The target is a bacterial protein containing the DUF132 domain.

Target sequence: MTKVVLDTNVFVSAIITPQGKSARILRLVWEGKIQMVTSADIMSEIRDVLLYSKIRKYHLRTPEQIETYLEDVVGFSEVTCGQLKIDAVKSDPADNKIIECALEGNVDFIISGDRHLLNLINYQGIKIVAPSTFLESITD

Starting minibinder: MTAREKLARLQEILDLALSGDPEKAEQGRREYEELAAEIEADPEDRELLRDVLYFVDMFIDDTGGDMDAEEARHWKRIFSSEFADAEEDIRRRQ

This is the structural model for those sequences.
Amino acid sequence: MTKVVLDTNVFVSAIITPQGKSARILRLVWEGKIQMVTSADIMSEIRDVLLYSKIRKYHLRTPEQIETYLEDVVGFSEVTCGQLKIDAVKSDPADNKIIECALEGNVDFIISGDRHLLNLINYQGIKIVAPSTFLESITD
Amino acid sequence: MTAREKLARLQEILDLALSGDPEKAEQGRREYEELAAEIEADPEDRELLRDVLYFVDMFIDDTGGDMDAEEARHWKRIFSSEFADAEEDIRRRQ
Repeated sequence: MTKVVLDTNVFVSAIITPQGKSARILRLVWEGKIQMVTSADIMSEIRDVLLYSKIRKYHLRTPEQIETYLEDVVGFSEVTCGQLKIDAVKSDPADNKIIECALEGNVDFIISGDRHLLNLINYQGIKIVAPSTFLESITD
Repeated sequence: MTAREKLARLQEILDLALSGDPEKAEQGRREYEELAAEIEADPEDRELLRDVLYFVDMFIDDTGGDMDAEEARHWKRIFSSEFADAEEDIRRRQ
């Protein structure tokens, strides 16, 4: 089964744009067709962003609904322990935590639109691709 | 370039990305990367335009030609709101 890490932007885009490509990827996770891998640090960042007032006005979920949703996502995910620390992207701890999680989880893909991550292309055998590229790779 | 001029340029980049023309969309992506780097290099511009960049990043990453009319209207509403907020923030700093 294909294992993936989603960066924060992909996850948030899935919530605020339910017809978008990021939302389609999360649906594959829900359907058990791909395995999402995450960490407590990544989920905490996602929670903070979804609770931010500028983001909340676009998804209209209450804080309770956000917590319930994220608990469900964690339930379908493999959660890494967060012990690996690296500095693959200088001066960007948020990007490094994505790579750290992906390495600990031995994932196949990091799905991100972040130019810093995408510029790595491949990190230690892990492919780094945008949502559209990932979907094209599995569309058959 | 001033923050206001950078915001206006961001709007032009979004117009290219929304044009429906693959060459213009690719041009928009390239121009966005250059402008985003300029904004990130200036701490004041980074603070003023942070939210706009966040939404533009999500939009550009997610719109590889697969956006229907309802999704396009949704993004246009987001940008209208976020650009207005950024313009007000810039005005208050000047």

All structures and binding effects here are computed estimates that would have to be confirmed by experiment.

## Candidate 1: Asp66Ser and Ser81Ala

The binder's Asp66, in a loop, lies against the target's Lys21, while Ser81 on helix 4 hydrogen-bonds to the target's Lys57. Predicted binding improves after Asp66Ser and Ser81Ala, and this becomes the reference, the design to beat.

Ala81 only grazes the target, but the backbones of Ser66 and nearby Thr63 now hydrogen-bond to Lys21. A better-seated loop may explain the gain, though neither replacement can be credited separately.

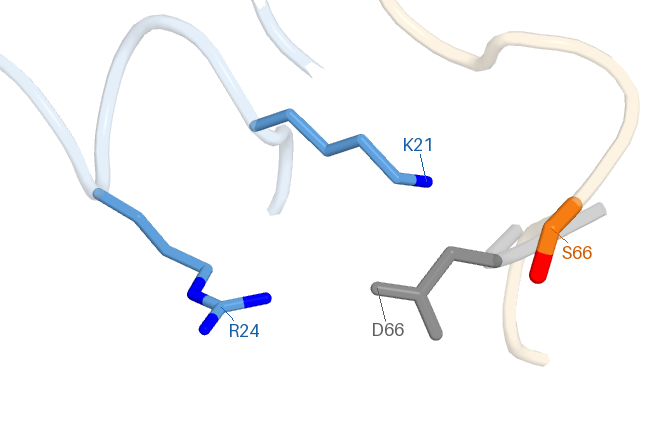
Asp66Ser near the target's Lys21 and Arg24, with the old side chain gray, the new one orange and target residues blue. In every panel, a dashed line is a polar contact in that particular model; some don't hold up in repeat predictions, and the text doesn't count them.

## Candidate 2: Met58Asn

Met58, on binder helix 3, rests on the target's Ser13 and Ile16. In a word, the prediction for Met58Asn is worse, and by a wide margin.

The model cannot place this variant with confidence, so its contacts are unknown. A short, polar amide is probably a poor substitute for methionine on a partly hydrophobic surface.

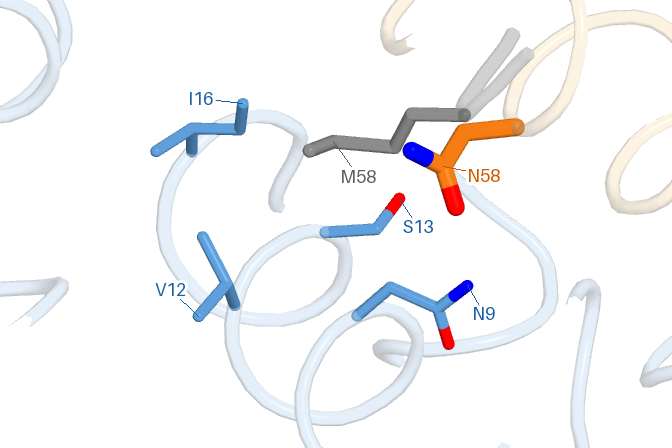
Met58Asn with the target's Asn9, Val12, Ser13 and Ile16.

## Candidate 3: Asp61Asn

Asp61, further along helix 3, sits against Gly113 in a target loop. The computed verdict on Asp61Asn is much improved binding, and it joins the reference.

Asn61 hydrogen-bonds to the backbone of Gly113, touches the target's Leu118 and Ala130, and bonds through its own backbone to Ser132. Elsewhere, the binder's Glu40 engages the target's Arg115 and His116. An amide can donate a hydrogen bond where a carboxylate cannot, and shedding a negative charge near the target's Asp114 probably helps too.

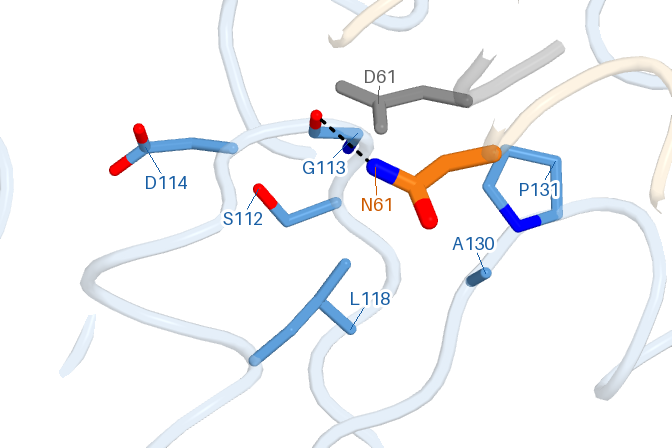
Asp61Asn with the target's Gly113, Asp114, Leu118 and Ala130.

## Candidate 4: Met58Asn and His74Val

The binder's Met58 now contacts the target's Val12 and Ser13. His74, on helix 4, touches the target's Thr17 and hydrogen-bonds to the Ile16 backbone. The thing to know about Met58Asn with His74Val is that the pair greatly weakens the predicted interaction.

Val74 leans on Ile16 and Thr17 without the hydrogen bond, and Asn58 hardly reaches the target. The binder's Phe55 also loses Ile16, and its Asp62 loses Ser13. Met58Asn was damaging alone, so this says little about valine at 74.

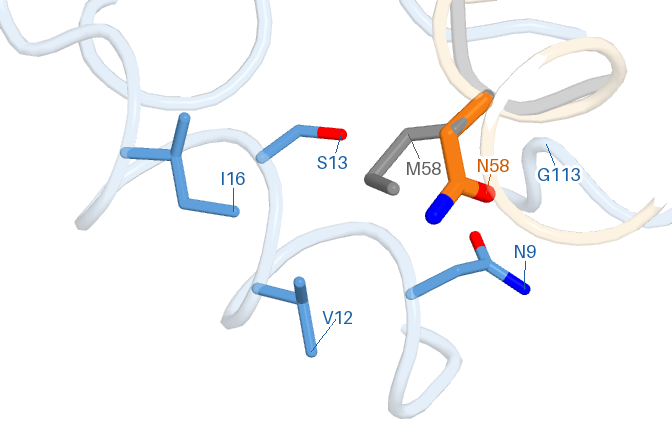
Met58Asn with the target's Val12, Ser13, Ile16 and Gly113.

## Candidate 5: Gly65Val

Gly65, in the binder loop after helix 3, has no lasting contact with the target. Should Gly65Val be made, recognition is expected to deteriorate.

Val65 makes no steady contact either, but neighboring Ser66 loses its backbone bond to the target's Lys21. The loop may need a conformation that is easy for glycine and awkward for branched valine.

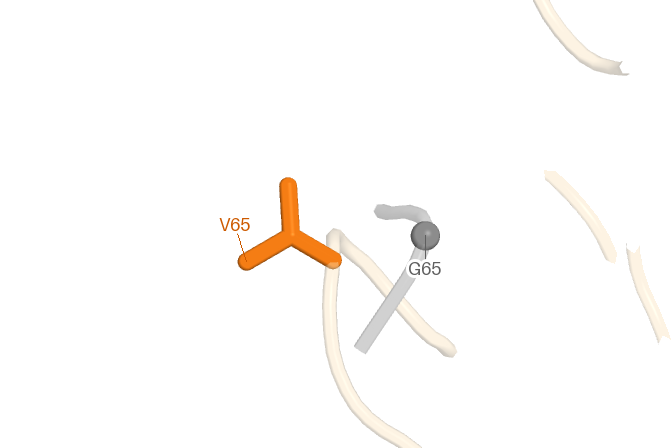
Gly65Val, with no target residue close enough to be drawn.

## Candidate 6: Glu82Met

Glu82, on binder helix 4, forms salt bridges with the target's Lys54 and Lys57 and hydrogen-bonds to its Tyr58. The Glu82Met variant's affinity is estimated to be lower than that of the reference.

Met82 has only a backbone bond to Tyr58, and the binder's Asp85 loses its salt bridge to Lys54. This basic patch seems to need a negative charge opposite it.

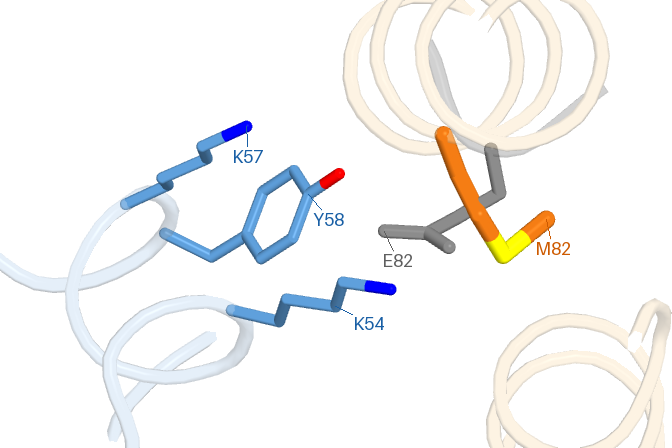
Glu82Met with the target's Lys54, Lys57 and Tyr58.

## Candidate 7: Asp51Tyr and Asp57Gln

Both aspartates are on binder helix 3. Asp51 pairs with the target's Lys54, and Asp57 with its Arg115, despite lying near the like-charged Asp114. Modelled binding deteriorates after Asp51Tyr and Asp57Gln.

Tyr51 hydrogen-bonds to the target's Tyr52 and lies against Lys54, while Gln57 still touches Arg115. Neither can form a salt bridge, which is the likely cost, but the blame cannot be divided here.

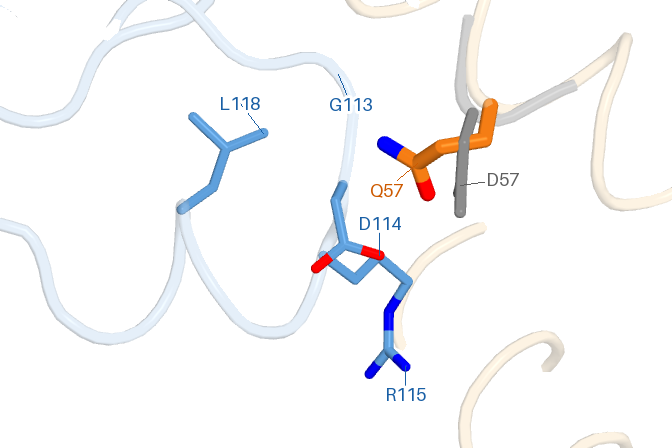
Asp57Gln with the target's Gly113, Asp114, Arg115 and Leu118.

## Candidate 8: Glu40Asp

Glu40, on binder helix 2, makes a salt bridge with the target's Arg115 and a hydrogen bond with His116. If I had to sum up the prediction for Glu40Asp in a word, it would be better, and the replacement is carried forward.

Asp40 keeps both interactions. Around it, the binder's Leu53 takes over from Ala36 in packing against Arg115, and Asp57 gains a bond to that arginine's backbone. The shorter acid may let Arg115 settle more snugly against helix 3.

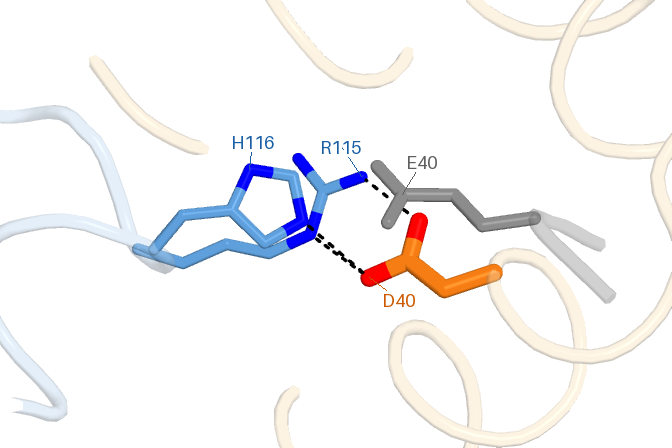
Glu40Asp with the target's Arg115 and His116.

## Candidate 9: Ile78Val and Ala81Ser

On binder helix 4, Ile78 spans the target's Ile16 and Tyr58, while Ala81 just brushes Lys57 and Tyr58. The predicted verdict on Ile78Val with Ala81Ser is much worsened binding.

Ser81 regains its original hydrogen bond to Lys57, but Val78 no longer reaches Ile16. I suspect the lost hydrophobic contact, although the return to serine may also contribute.

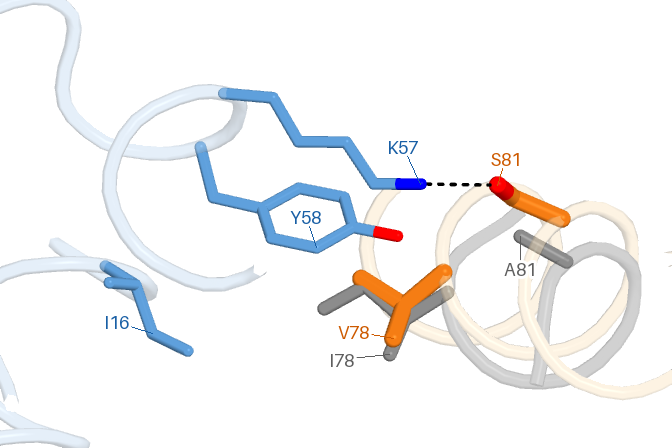
Ile78Val and Ala81Ser with the target's Ile16, Lys57 and Tyr58.

## Candidate 10: Tyr54Glu

The binder's Tyr54, on helix 3, lies against the target's Asn9. Tyr54Glu is predicted to weaken the interaction severely.

Glu54 finds no stable partner, and the binder's Ser66 loses its bond to the target's Lys21. The ring probably covers a largely nonpolar surface, near the target's Val12 and Ile55, that suits a charge poorly.

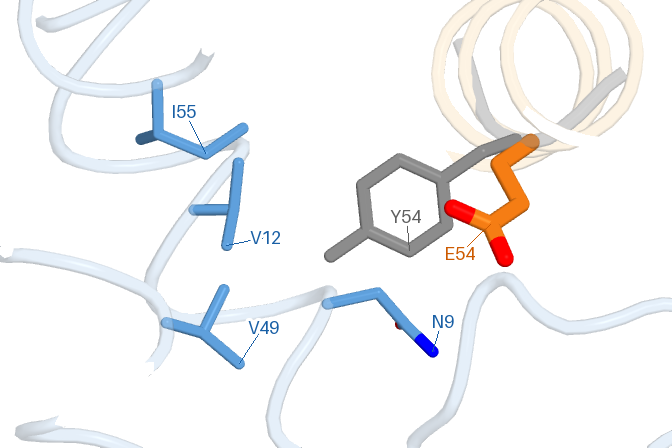
Tyr54Glu with the target's Asn9, Val12, Val49 and Ile55.

## Candidate 11: Asp51Asn

The binder's Asp51 holds its salt bridge to the target's Lys54. With Asp51Asn, recognition is expected to deteriorate sharply.

Asn51 still touches the lysine but cannot pair with its charge, and the binder's Glu82 stops packing against it too. Since the shape scarcely changes, charge is the likely issue. The same replacement helped at position 61, which faces target backbone instead of a lysine.

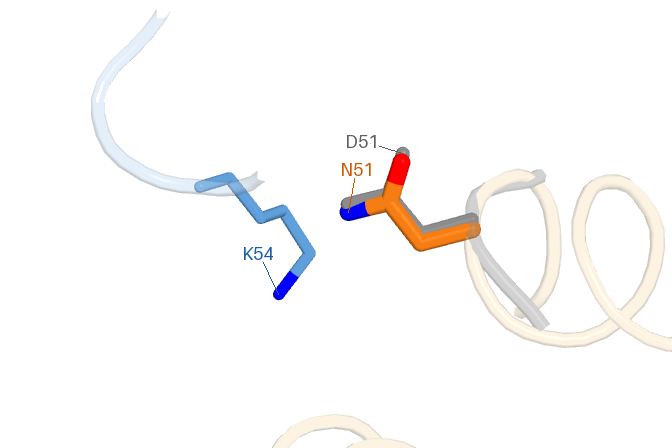
Asp51Asn with the target's Lys54.

## Candidate 12: Glu82Asn

The binder's Glu82 ties together the target's Lys54, Lys57 and Tyr58. The Glu82Asn variant's estimated affinity is far below that of the reference.

Like methionine, asparagine is left with only a backbone bond to Tyr58, and a new salt bridge from the binder's Asp89 to Lys54 does not compensate. Polarity alone seems insufficient without glutamate's charge and reach.

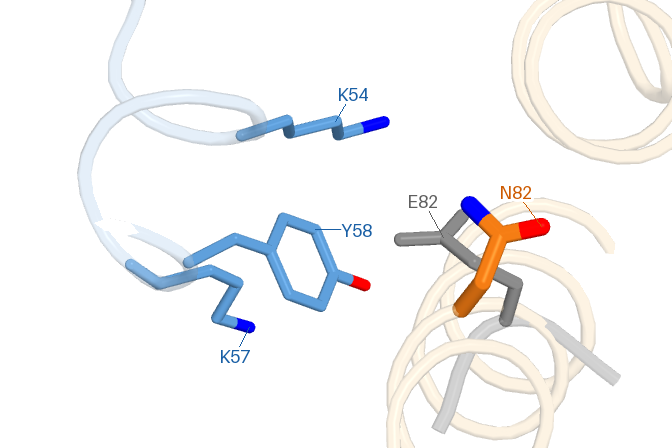
Glu82Asn with the target's Lys54, Lys57 and Tyr58.

## Candidate 13: Asp57Gln

The binder's Asp57 holds the target's Arg115 by both a salt bridge and a bond to its backbone. Computed binding deteriorates greatly after Asp57Gln alone.

Gln57 merely rests against the arginine, while the binder's Leu53 loses Arg115 and its Asn61 loses the target's Leu118. Any relief from repulsion by Asp114 is apparently worth much less than the grip on Arg115.

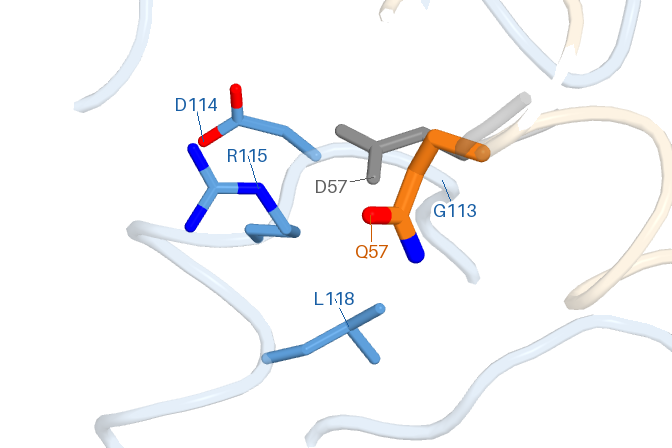
Asp57Gln with the target's Gly113, Asp114, Arg115 and Leu118.

## Candidate 14: Met67Pro and Asp68Thr

Met67 and Asp68, in the binder loop before helix 4, make no persistent target contact. In a word, the prediction for Met67Pro with Asp68Thr is neutral, and the reference stands.

Neither new residue engages the target. The binder's Thr63 and Ser66 lose their backbone bonds to the target's Lys21 without evident cost, so those bonds may not fully explain candidates 1 and 5.

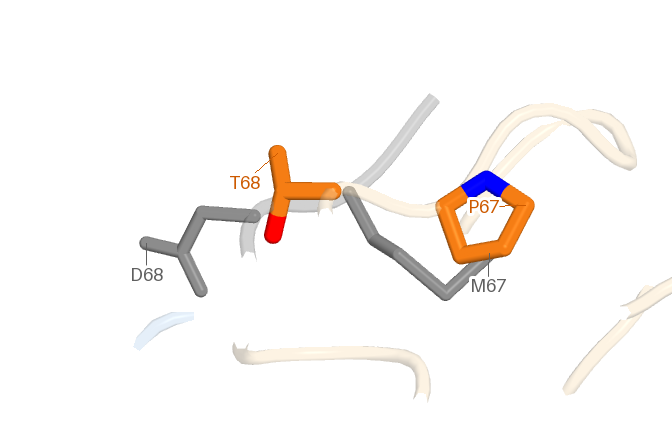
Met67Pro and Asp68Thr, with no target residue close enough to be drawn.

## Candidate 15: Asp57Glu

The binder's Asp57 faces the target's Arg115, with Asp114 close by. The modelled verdict on Asp57Glu is worsened binding, though less so than with glutamine alone.

Glu57 keeps the bonds to Arg115 and now also presses on Gly113 and the like-charged Asp114. The binder's Leu53, Tyr54 and Asn61 all give up packing. The charge seems to suit the site, but the extra length probably crowds it.

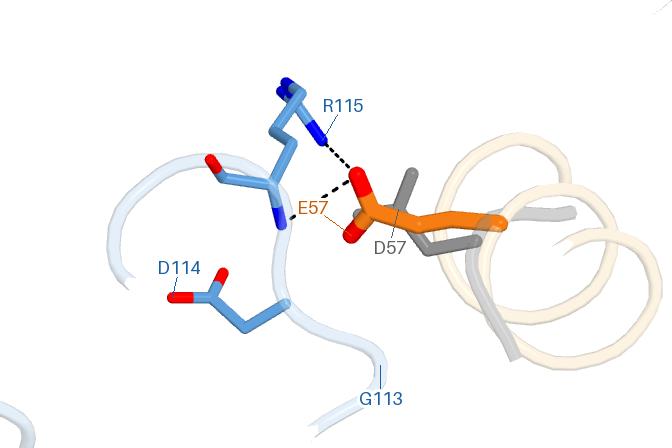
Asp57Glu with the target's Gly113, Asp114 and Arg115.

## Candidate 16: Arg4Leu and Met58Asn

Arg4, on binder helix 1, has no steady target contact, whereas Met58 sits on the target's Val12 and Ser13. Together, Arg4Leu and Met58Asn greatly weaken the predicted interaction.

Leu4 remains out of the interface, and Asn58 again makes only glancing contact, with the binder's Phe55 losing Ile16 and Asp62 losing Ser13. Every candidate with Met58Asn fares much worse, making it the probable cause.

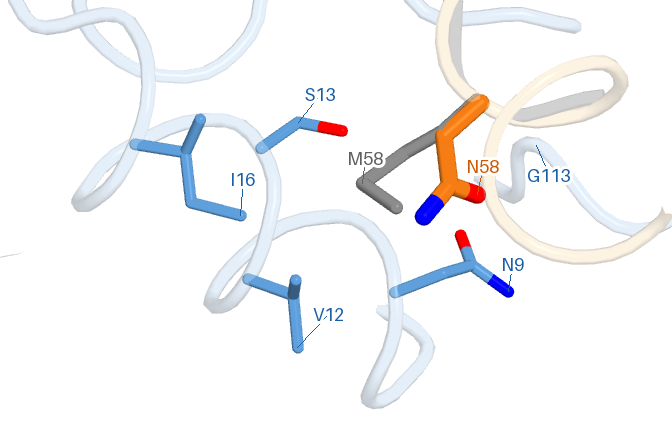
Met58Asn with the target's Asn9, Val12, Ser13 and Ile16.

## What the target wants

The best design is candidate 8, carrying Glu40Asp, Asp61Asn, Asp66Ser and Ser81Ala. It is predicted to bind far better than the starting design, with a confidently modelled interface.

Its sequence: MTAREKLARLQEILDLALSGDPEKAEQGRREYEELAAEIDADPEDRELLRDVLYFVDMFINDTGGSMDAEEARHWKRIFSAEFADAEEDIRRRQ

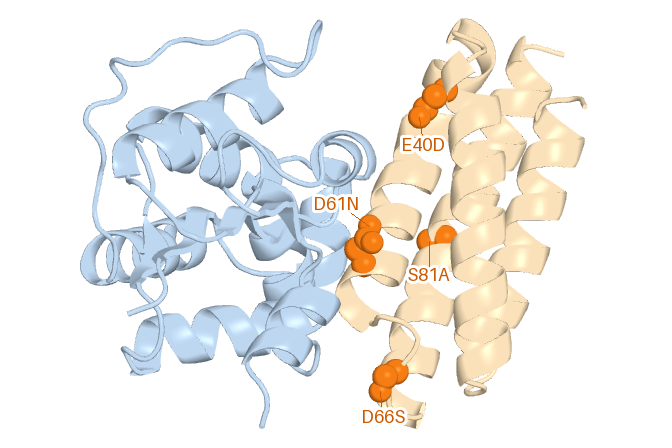
The final complex, with the target pale blue, the binder pale orange and side chains that differ from the start as orange spheres.

The predictions favor large, mostly nonpolar side chains at the center: the binder's Tyr54 and Met58 over the target's Asn9, Val12 and Ser13, and Phe55 and probably Ile78 against the target's Ile16 and Tyr58.

On either side they favor acids. The binder's Asp51 and Glu82, supported by Asp85, meet the patch formed by the target's Lys54 and Lys57. At the target's Arg115, aspartate is preferred to glutamate at both binder positions 40 and 57. Binder position 61 instead does best with a neutral amide facing the target's Gly113 backbone. The binder's Asp62 hydrogen-bonds to the target's Ser13 and Ser22, though it was never varied.

The predictions argue against shorter polar residues in the center, neutralizing the acids that form salt bridges, and replacing the binder's Gly65 with valine, while loop positions 67 and 68 appear more tolerant.